# Fitting a nanobody to a helical face of a Sulfurovum beta-lactamase

This site posed a problem of mixed chemistry. Exposed leucine and tyrosine side chains lay among charged residues on a set of helices, beside a short loop with backbone groups available for hydrogen bonding. A binder had to cover the greasy surfaces without stranding the polar groups around them.

The target was a protein annotated as a beta-lactamase from an unclassified Sulfurovum, and the binder was a 118-residue nanobody. All structures and binding effects were computed, not measured.

Target sequence: MATLQEAIDAFNNNELELSFKLFHELKSTNDADVLFYIGLHYKEGYGTAVDMDNALYYWKKANNKGSLDAKYRLLEITQTTSQCCKN

Starting nanobody: QVQLQESGGGLVQAGGSLRLSCAASGSVSSIDIMGWYRQAPGKEREFVAAIDSGGKPIYADSVKGRFTISRDNAKNTVYLQMNSLKPEDTAVYYCAVVLRRSRYRQYWGQGTQVTVSS

Structure prediction before any mutation:
Amino acid sequence: MATLQEAIDAFNNNELELSFKLFHELKSTNDADVLFYIGLHYKEGYGTAVDMDNALYYWKKANNKGSLDAKYRLLEITQTTSQCCKN
Amino acid sequence: QVQLQESGGGLVQAGGSLRLSCAASGSVSSIDIMGWYRQAPGKEREFVAAIDSGGKPIYADSVKGRFTISRDNAKNTVYLQMNSLKPEDTAVYYCAVVLRRSRYRQYWGQGTQVTVSS
């Protein structure tokens, strides 16, 4: 089983297919950092095709587990799409 | 290797104020987001407030207008000014920080007790 540090090291070494695989191996831990990185891989197409539905899904889960980074990412998306609808 | 030092908790009457502080130290390269969560007995940990490196704050709806978050980037310290406190605000308050770099990891403090009596 991969460790969080191994997955982050793969990401930092630009081994993005490996990084995506390792973070998915860790997804059952429900660790907020793991879930955030999975969302990032889907958002940017790191080691996978860009998939905004999955990016949002994983960032919402990360936010529910206390990821501040996910919270700010979700706000950026929400503010862009709904700014015209808020007073 | 990030250490978080929380302070400012305690016992206060309803309607009173407290100011929480959390200083980050150790082997930090750059702090991006700092914030506060809280957990009351028998409840899940919930978001309270956060502030990013540019000073953009966010607040939970339950604290908007009563709590103010701020940060001092030179001291790597985040503050939570809590006014008009209610018994519902009673909880352990946890500081959290996110480092900027490609090693996005979130670090947690050990918590400080805030108790609001009626």

Numbering ran sequentially along each chain and followed no antibody scheme. Each step altered the parent, meaning the best design up to that point.

## Step 1: D52N, I58L, Q106Y

In the binder's CDR2, D52 touched target Y72, and I58 lay against target K71, Y72 and L75. In CDR3, Q106 hydrogen-bonded to target D33, G66 and L68. Together, D52N, I58L and Q106Y left the predicted hold far looser than the parent's. No reliable pose emerged, and the loss could not be assigned to one change.

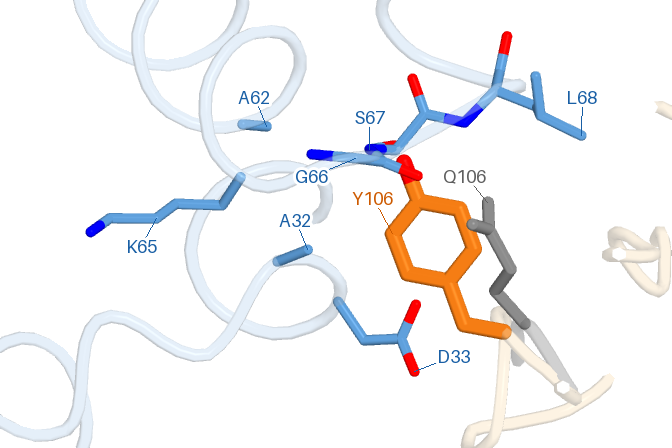
Q106Y overlaid on the parent's pose, with the old side chain gray, the new one orange and target residues, including D33, G66 and L68, blue. Throughout, dashed lines are the polar contacts of just the one model drawn; some don't hold up in repeat predictions, and the text doesn't count them.

## Step 2: Q106L

The binder's Q106 bonded through its backbone to target D33, while its side chain bonded to the backbone of target G66 and L68 and rested on L68. The binder bearing Q106L was predicted to stick far worse than the parent. Its placement was uncertain. Leucine has similar bulk but no amide, so the side-chain hydrogen bonds probably mattered.

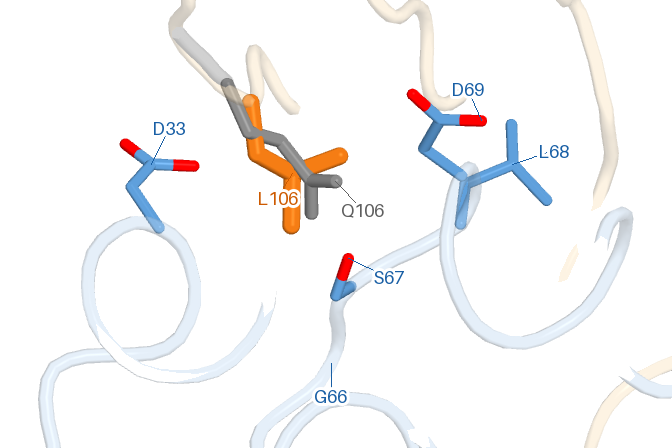
Q106L beside target D33, G66 and L68.

## Step 3: A50Q

The binder was altered by A50Q in CDR2, where alanine had packed against target Y72 and made a backbone hydrogen bond to it. The modelled grip loosened greatly. No dependable pose was found, though glutamine may have been too large for the space.

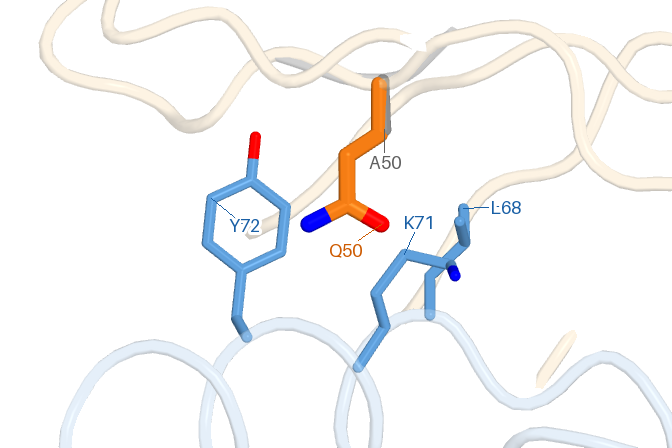
A50Q overlaid on the parent's pose, near target L68, K71 and Y72.

## Step 4: Q106E

Q106E put a carboxylate in place of the binder amide that bonded to the backbone of target G66 and L68. Following this change, the binder was expected to bind far less tightly, and it could not be placed with confidence. Glutamate keeps glutamine's shape, so the likely costs were the lost hydrogen-bond donor and a negative charge near target D33.

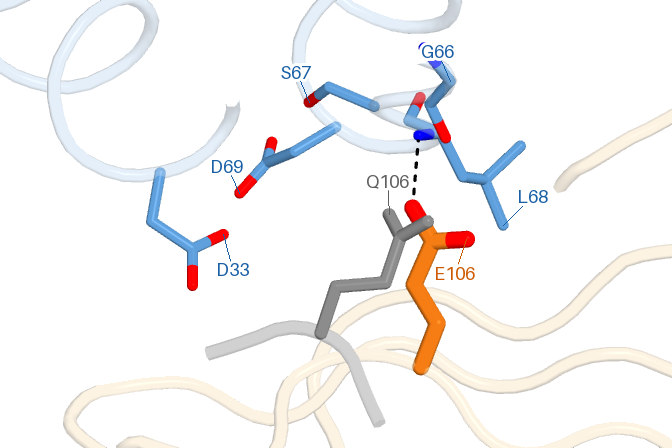
Q106E with target D33, G66, L68 and D69.

## Step 5: A96Y, V98N, R105D

In CDR3, A96 grazed target L68, V98 packed against it, and R105 rested on target I8. A96Y, V98N and R105D left the computed hold much looser, with no clear pose. Added bulk and polarity around target L68 may have hurt, as may the charge reversal.

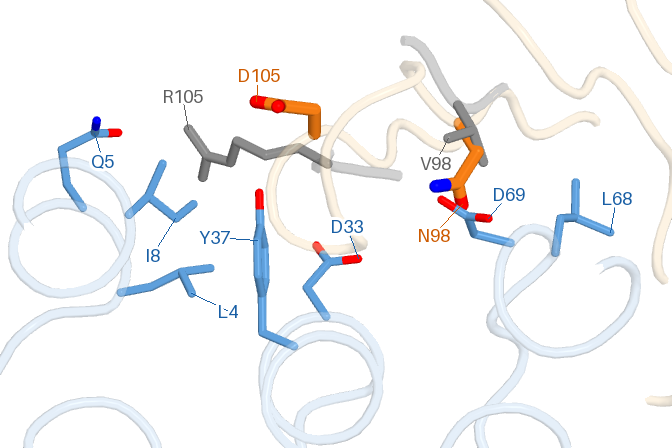
R105D and V98N overlaid on the parent's pose, near target I8, D33 and L68.

## Step 6: S102E

S102 in CDR3 only brushed target I8, N12 and Y37. The binder bearing S102E was predicted to stick about as well as the parent, and the change was not kept. The glutamate found no lasting contact, suggesting that the serine had contributed little.

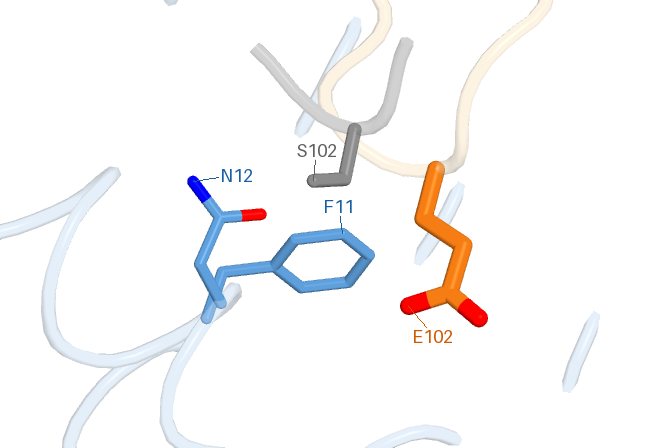
S102E near target F11 and N12.

## Step 7: A50S, I51M, V98Y

The binder was altered by A50S and I51M, at residues whose backbones bonded to target Y72, and by V98Y, at a contact with target L68. Its predicted grip was sharply loosened. No trustworthy pose remained. Crowding by the tyrosine was plausible, but was not tested separately.

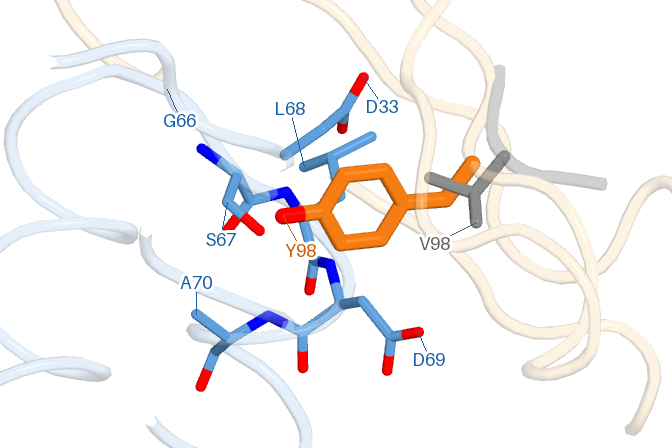
V98Y overlaid on the parent's pose, beside target S67, L68 and D69.

## Step 8: A50D, I58L, R103K

The binder's A50 touched target Y72, I58 spanned target K71, Y72 and L75, and R103 in CDR3 leaned on target I8. Following A50D, I58L and R103K, binding was expected to be far weaker. The pose was unresolved. Burying an aspartate against the target's tyrosine may have been costly, although either milder change could have contributed.

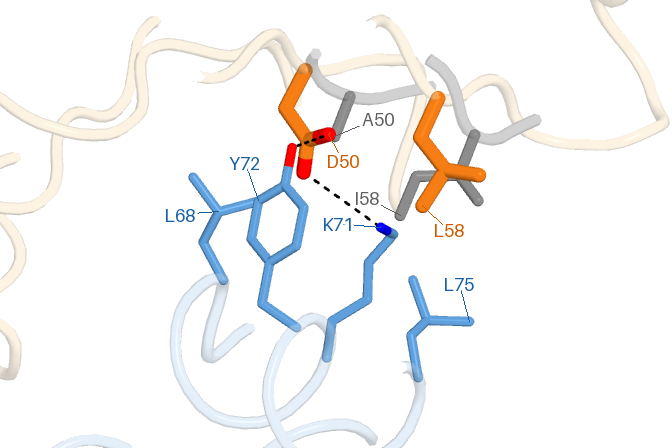
I58L and A50D with target L68, K71, Y72 and L75.

## Step 9: D32R, S102P, Q106P

D32 in CDR1 had no stable target contact, S102 had only glancing ones, and Q106 bonded to target D33, G66 and L68. D32R, S102P and Q106P left the modelled hold far looser, without a convincing pose. Loss of the glutamine amide was a likely cause, and the prolines may also have distorted CDR3.

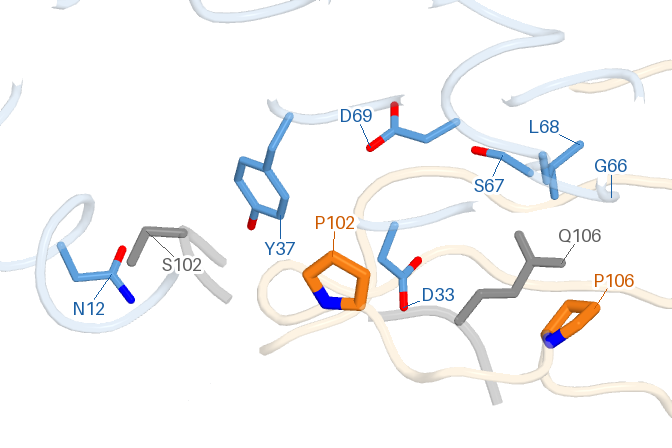
Q106P and S102P with target N12, D33, G66 and L68.

## Step 10: I58G, S102K, Y104R

The parent was still the starting design. Its I58 packed against target K71, Y72 and L75, and S102 skimmed target N12. Y104 in CDR3 lay on target F36 and Y37, with a backbone hydrogen bond to the latter. The binder bearing I58G, S102K and Y104R was predicted to stick far better, and it became the parent.

R104 formed a salt bridge with target D69, despite lying near the like charge of target R73. K102 rested on target N12 and bonded to it through its own backbone, while G58 scarcely reached target L75 and Q79. Elsewhere, binder F47 gained contact with target L75, and the side chain of binder D52 bonded to target Y72 but sat close to target E76. Binder Y37 lost its contacts with target G66, and binder A50 lost its bond to target Y72. The salt bridge was a plausible source of the gain, but none of the three changes was tested alone.

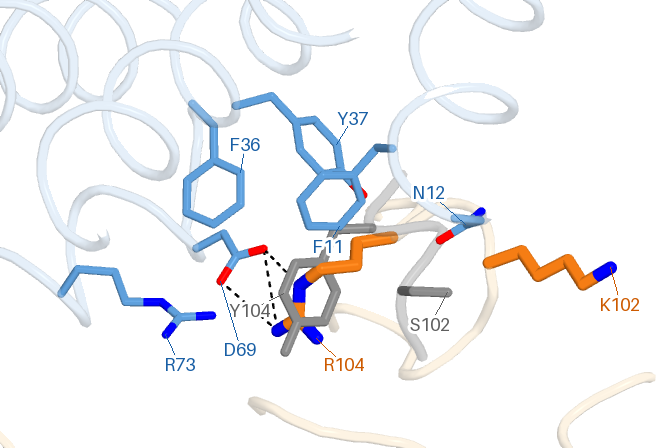
Y104R and S102K with target N12, F36, Y37, D69 and R73.

## Step 11: Q106P

The binder was altered by Q106P, removing the glutamine that still bonded to the backbone of target G66 and L68. Its computed grip was greatly loosened, and no credible pose was found. Proline could not supply those bonds, on which the new parent apparently also depended.

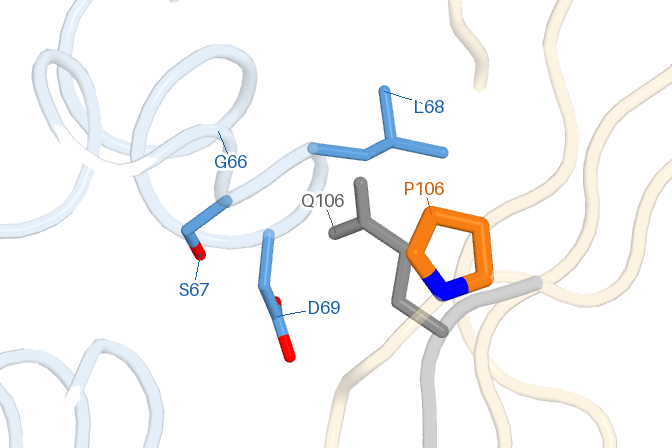
Q106P beside target G66, S67, L68 and D69.

## Step 12: K56G

K56 in CDR2 used its backbone to hydrogen-bond to target Y72. Following K56G, the binder was expected to bind about as tightly as the parent, which was retained. Glycine made the same bond, so the lysine side chain seemed dispensable.

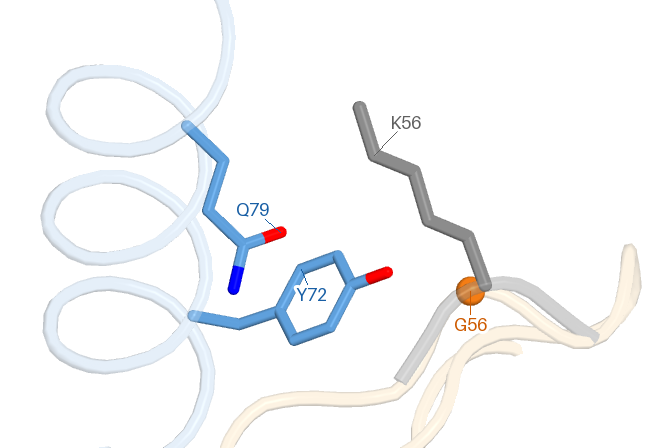
K56G near target Y72 and Q79.

## Step 13: K102R

The binder's K102 lay against target N12 and made a backbone hydrogen bond to it. K102R left the predicted hold essentially as it was, and lysine was kept. Arginine reproduced both contacts. Together with S102E, this suggested a tolerant position.

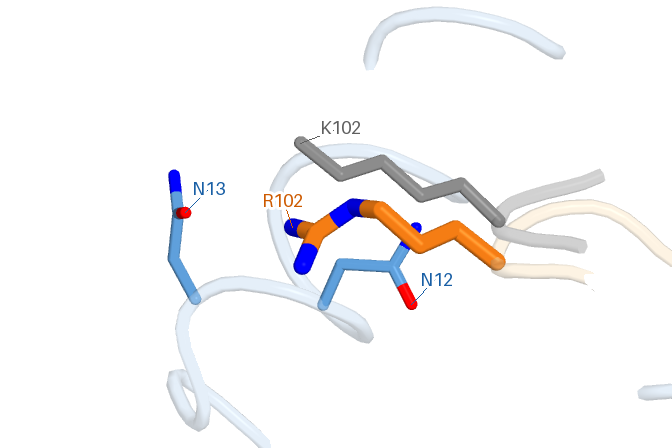
K102R beside target N12 and N13.

## Step 14: D52F

D52 in CDR2 touched and hydrogen-bonded to target Y72, close to the negative charge of target E76. The binder bearing D52F was predicted to stick better than the parent, and it was carried forward.

The phenyl ring packed against target K71, Y72 and L75. In the framework, binder Y37 regained its hydrogen bond and packing with target G66, and binder R45 bonded to the backbone of target K65. Binder I33 lost contact with target D69 and Y72, as did binder F47 with target L75. Broader nonpolar packing and relief of charge repulsion probably outweighed the aspartate's hydrogen bond.

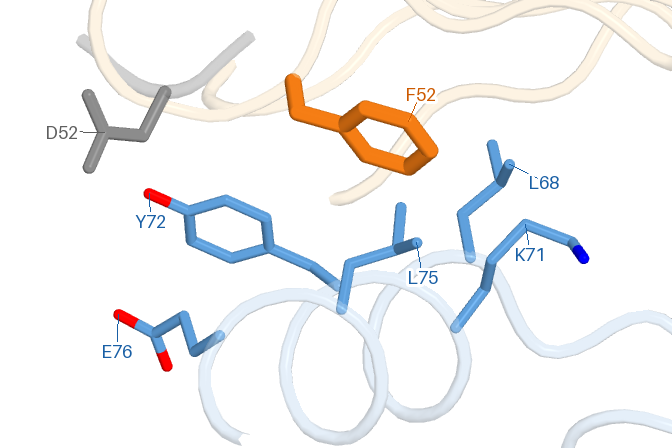
D52F with target K71, Y72, L75 and E76.

## Step 15: V98H, R104Y, Q106Y

The binder was altered by V98H, R104Y and Q106Y. V98 had touched target L68, R104 had paired with target D69, and Q106 had bonded to target D33, G66 and L68. The modelled grip became far looser, and the pose was uncertain. Giving up the salt bridge, the amide and a nonpolar side chain together offered several possible causes.

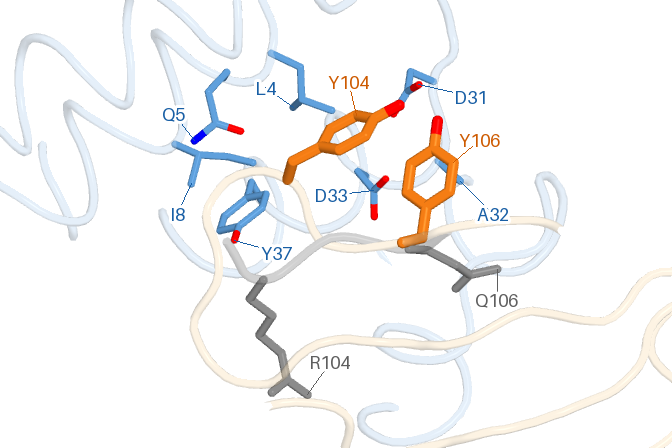
Q106Y and R104Y overlaid on the parent's pose, near target L4, I8, D33 and Y37.

## Step 16: I33Y, G35Y, F52I

In CDR1, I33 rested on target L68 and G35 just reached it, while F52 in CDR2 covered target K71, Y72 and L75. Following I33Y, G35Y and F52I, the binder was expected to bind far less tightly. It had no reliable pose. Two tyrosines may have overfilled the space around target L68, and losing the phenyl ring may have added to the cost.

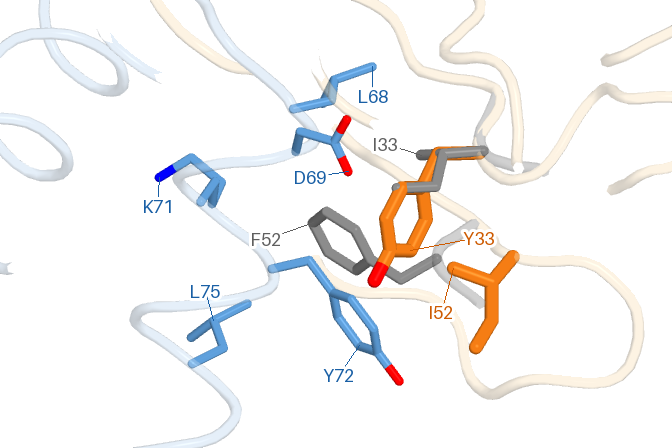
F52I and I33Y overlaid on the parent's pose, near target L68, K71, Y72 and L75.

## Step 17: I33P

I33 in CDR1 packed against target L68. I33P left the predicted hold far looser than the parent's and was dropped. Proline still touched target L68, so the contacts did not explain the loss. A change in the shape of CDR1 was one possibility.

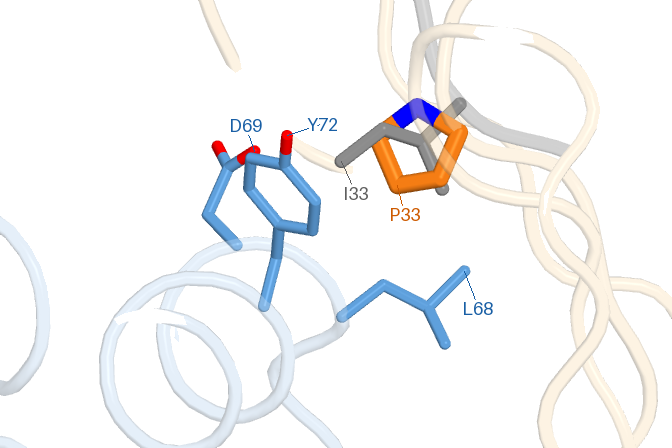
I33P with target L68, D69 and Y72.

## The final design: D52F, I58G, S102K, Y104R

The best design came from step 14 and included the three changes from step 10. It was predicted to bind far better than the starting nanobody, with moderate confidence in the modelled interface.

Final sequence: QVQLQESGGGLVQAGGSLRLSCAASGSVSSIDIMGWYRQAPGKEREFVAAIFSGGKPGYADSVKGRFTISRDNAKNTVYLQMNSLKPEDTAVYYCAVVLRRKRRRQYWGQGTQVTVSS

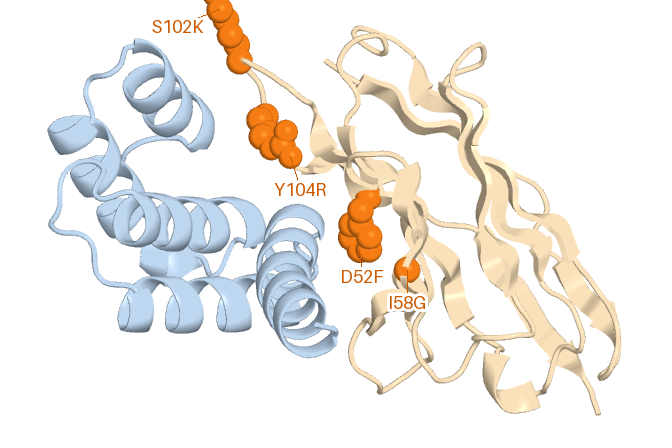
The final complex, with the target pale blue, the binder pale orange and the side chains that differ from the start as orange spheres.

## What this target wanted from a binder

The predictions favored a close nonpolar fit around target L68, supplied by binder I33, Y37, F47 and V98. Beside it, they favored glutamine at binder position 106, whose amide bonded to the backbone of target G66 and L68. Framework residues Y37, R45 and W108 added contacts at target K65 and G66, although these three were never varied.

At binder position 52, the predictions preferred phenylalanine against target K71, Y72 and L75 over an acid near target E76. They also favored the combination of a minimal residue at 58, lysine at 102 and arginine at 104, the last paired with target D69. Binder positions 56 and 102, which hydrogen-bonded through their backbones, tolerated the single changes tried.

The clearest changes to avoid in the binder were replacement of Q106, glutamine in place of the small A50, and proline at 33, each of which sharply weakened predicted binding on its own. Larger or more polar residues at 98 and tyrosines at 33, 35 or 96 also looked unfavorable, but were seen only alongside other changes.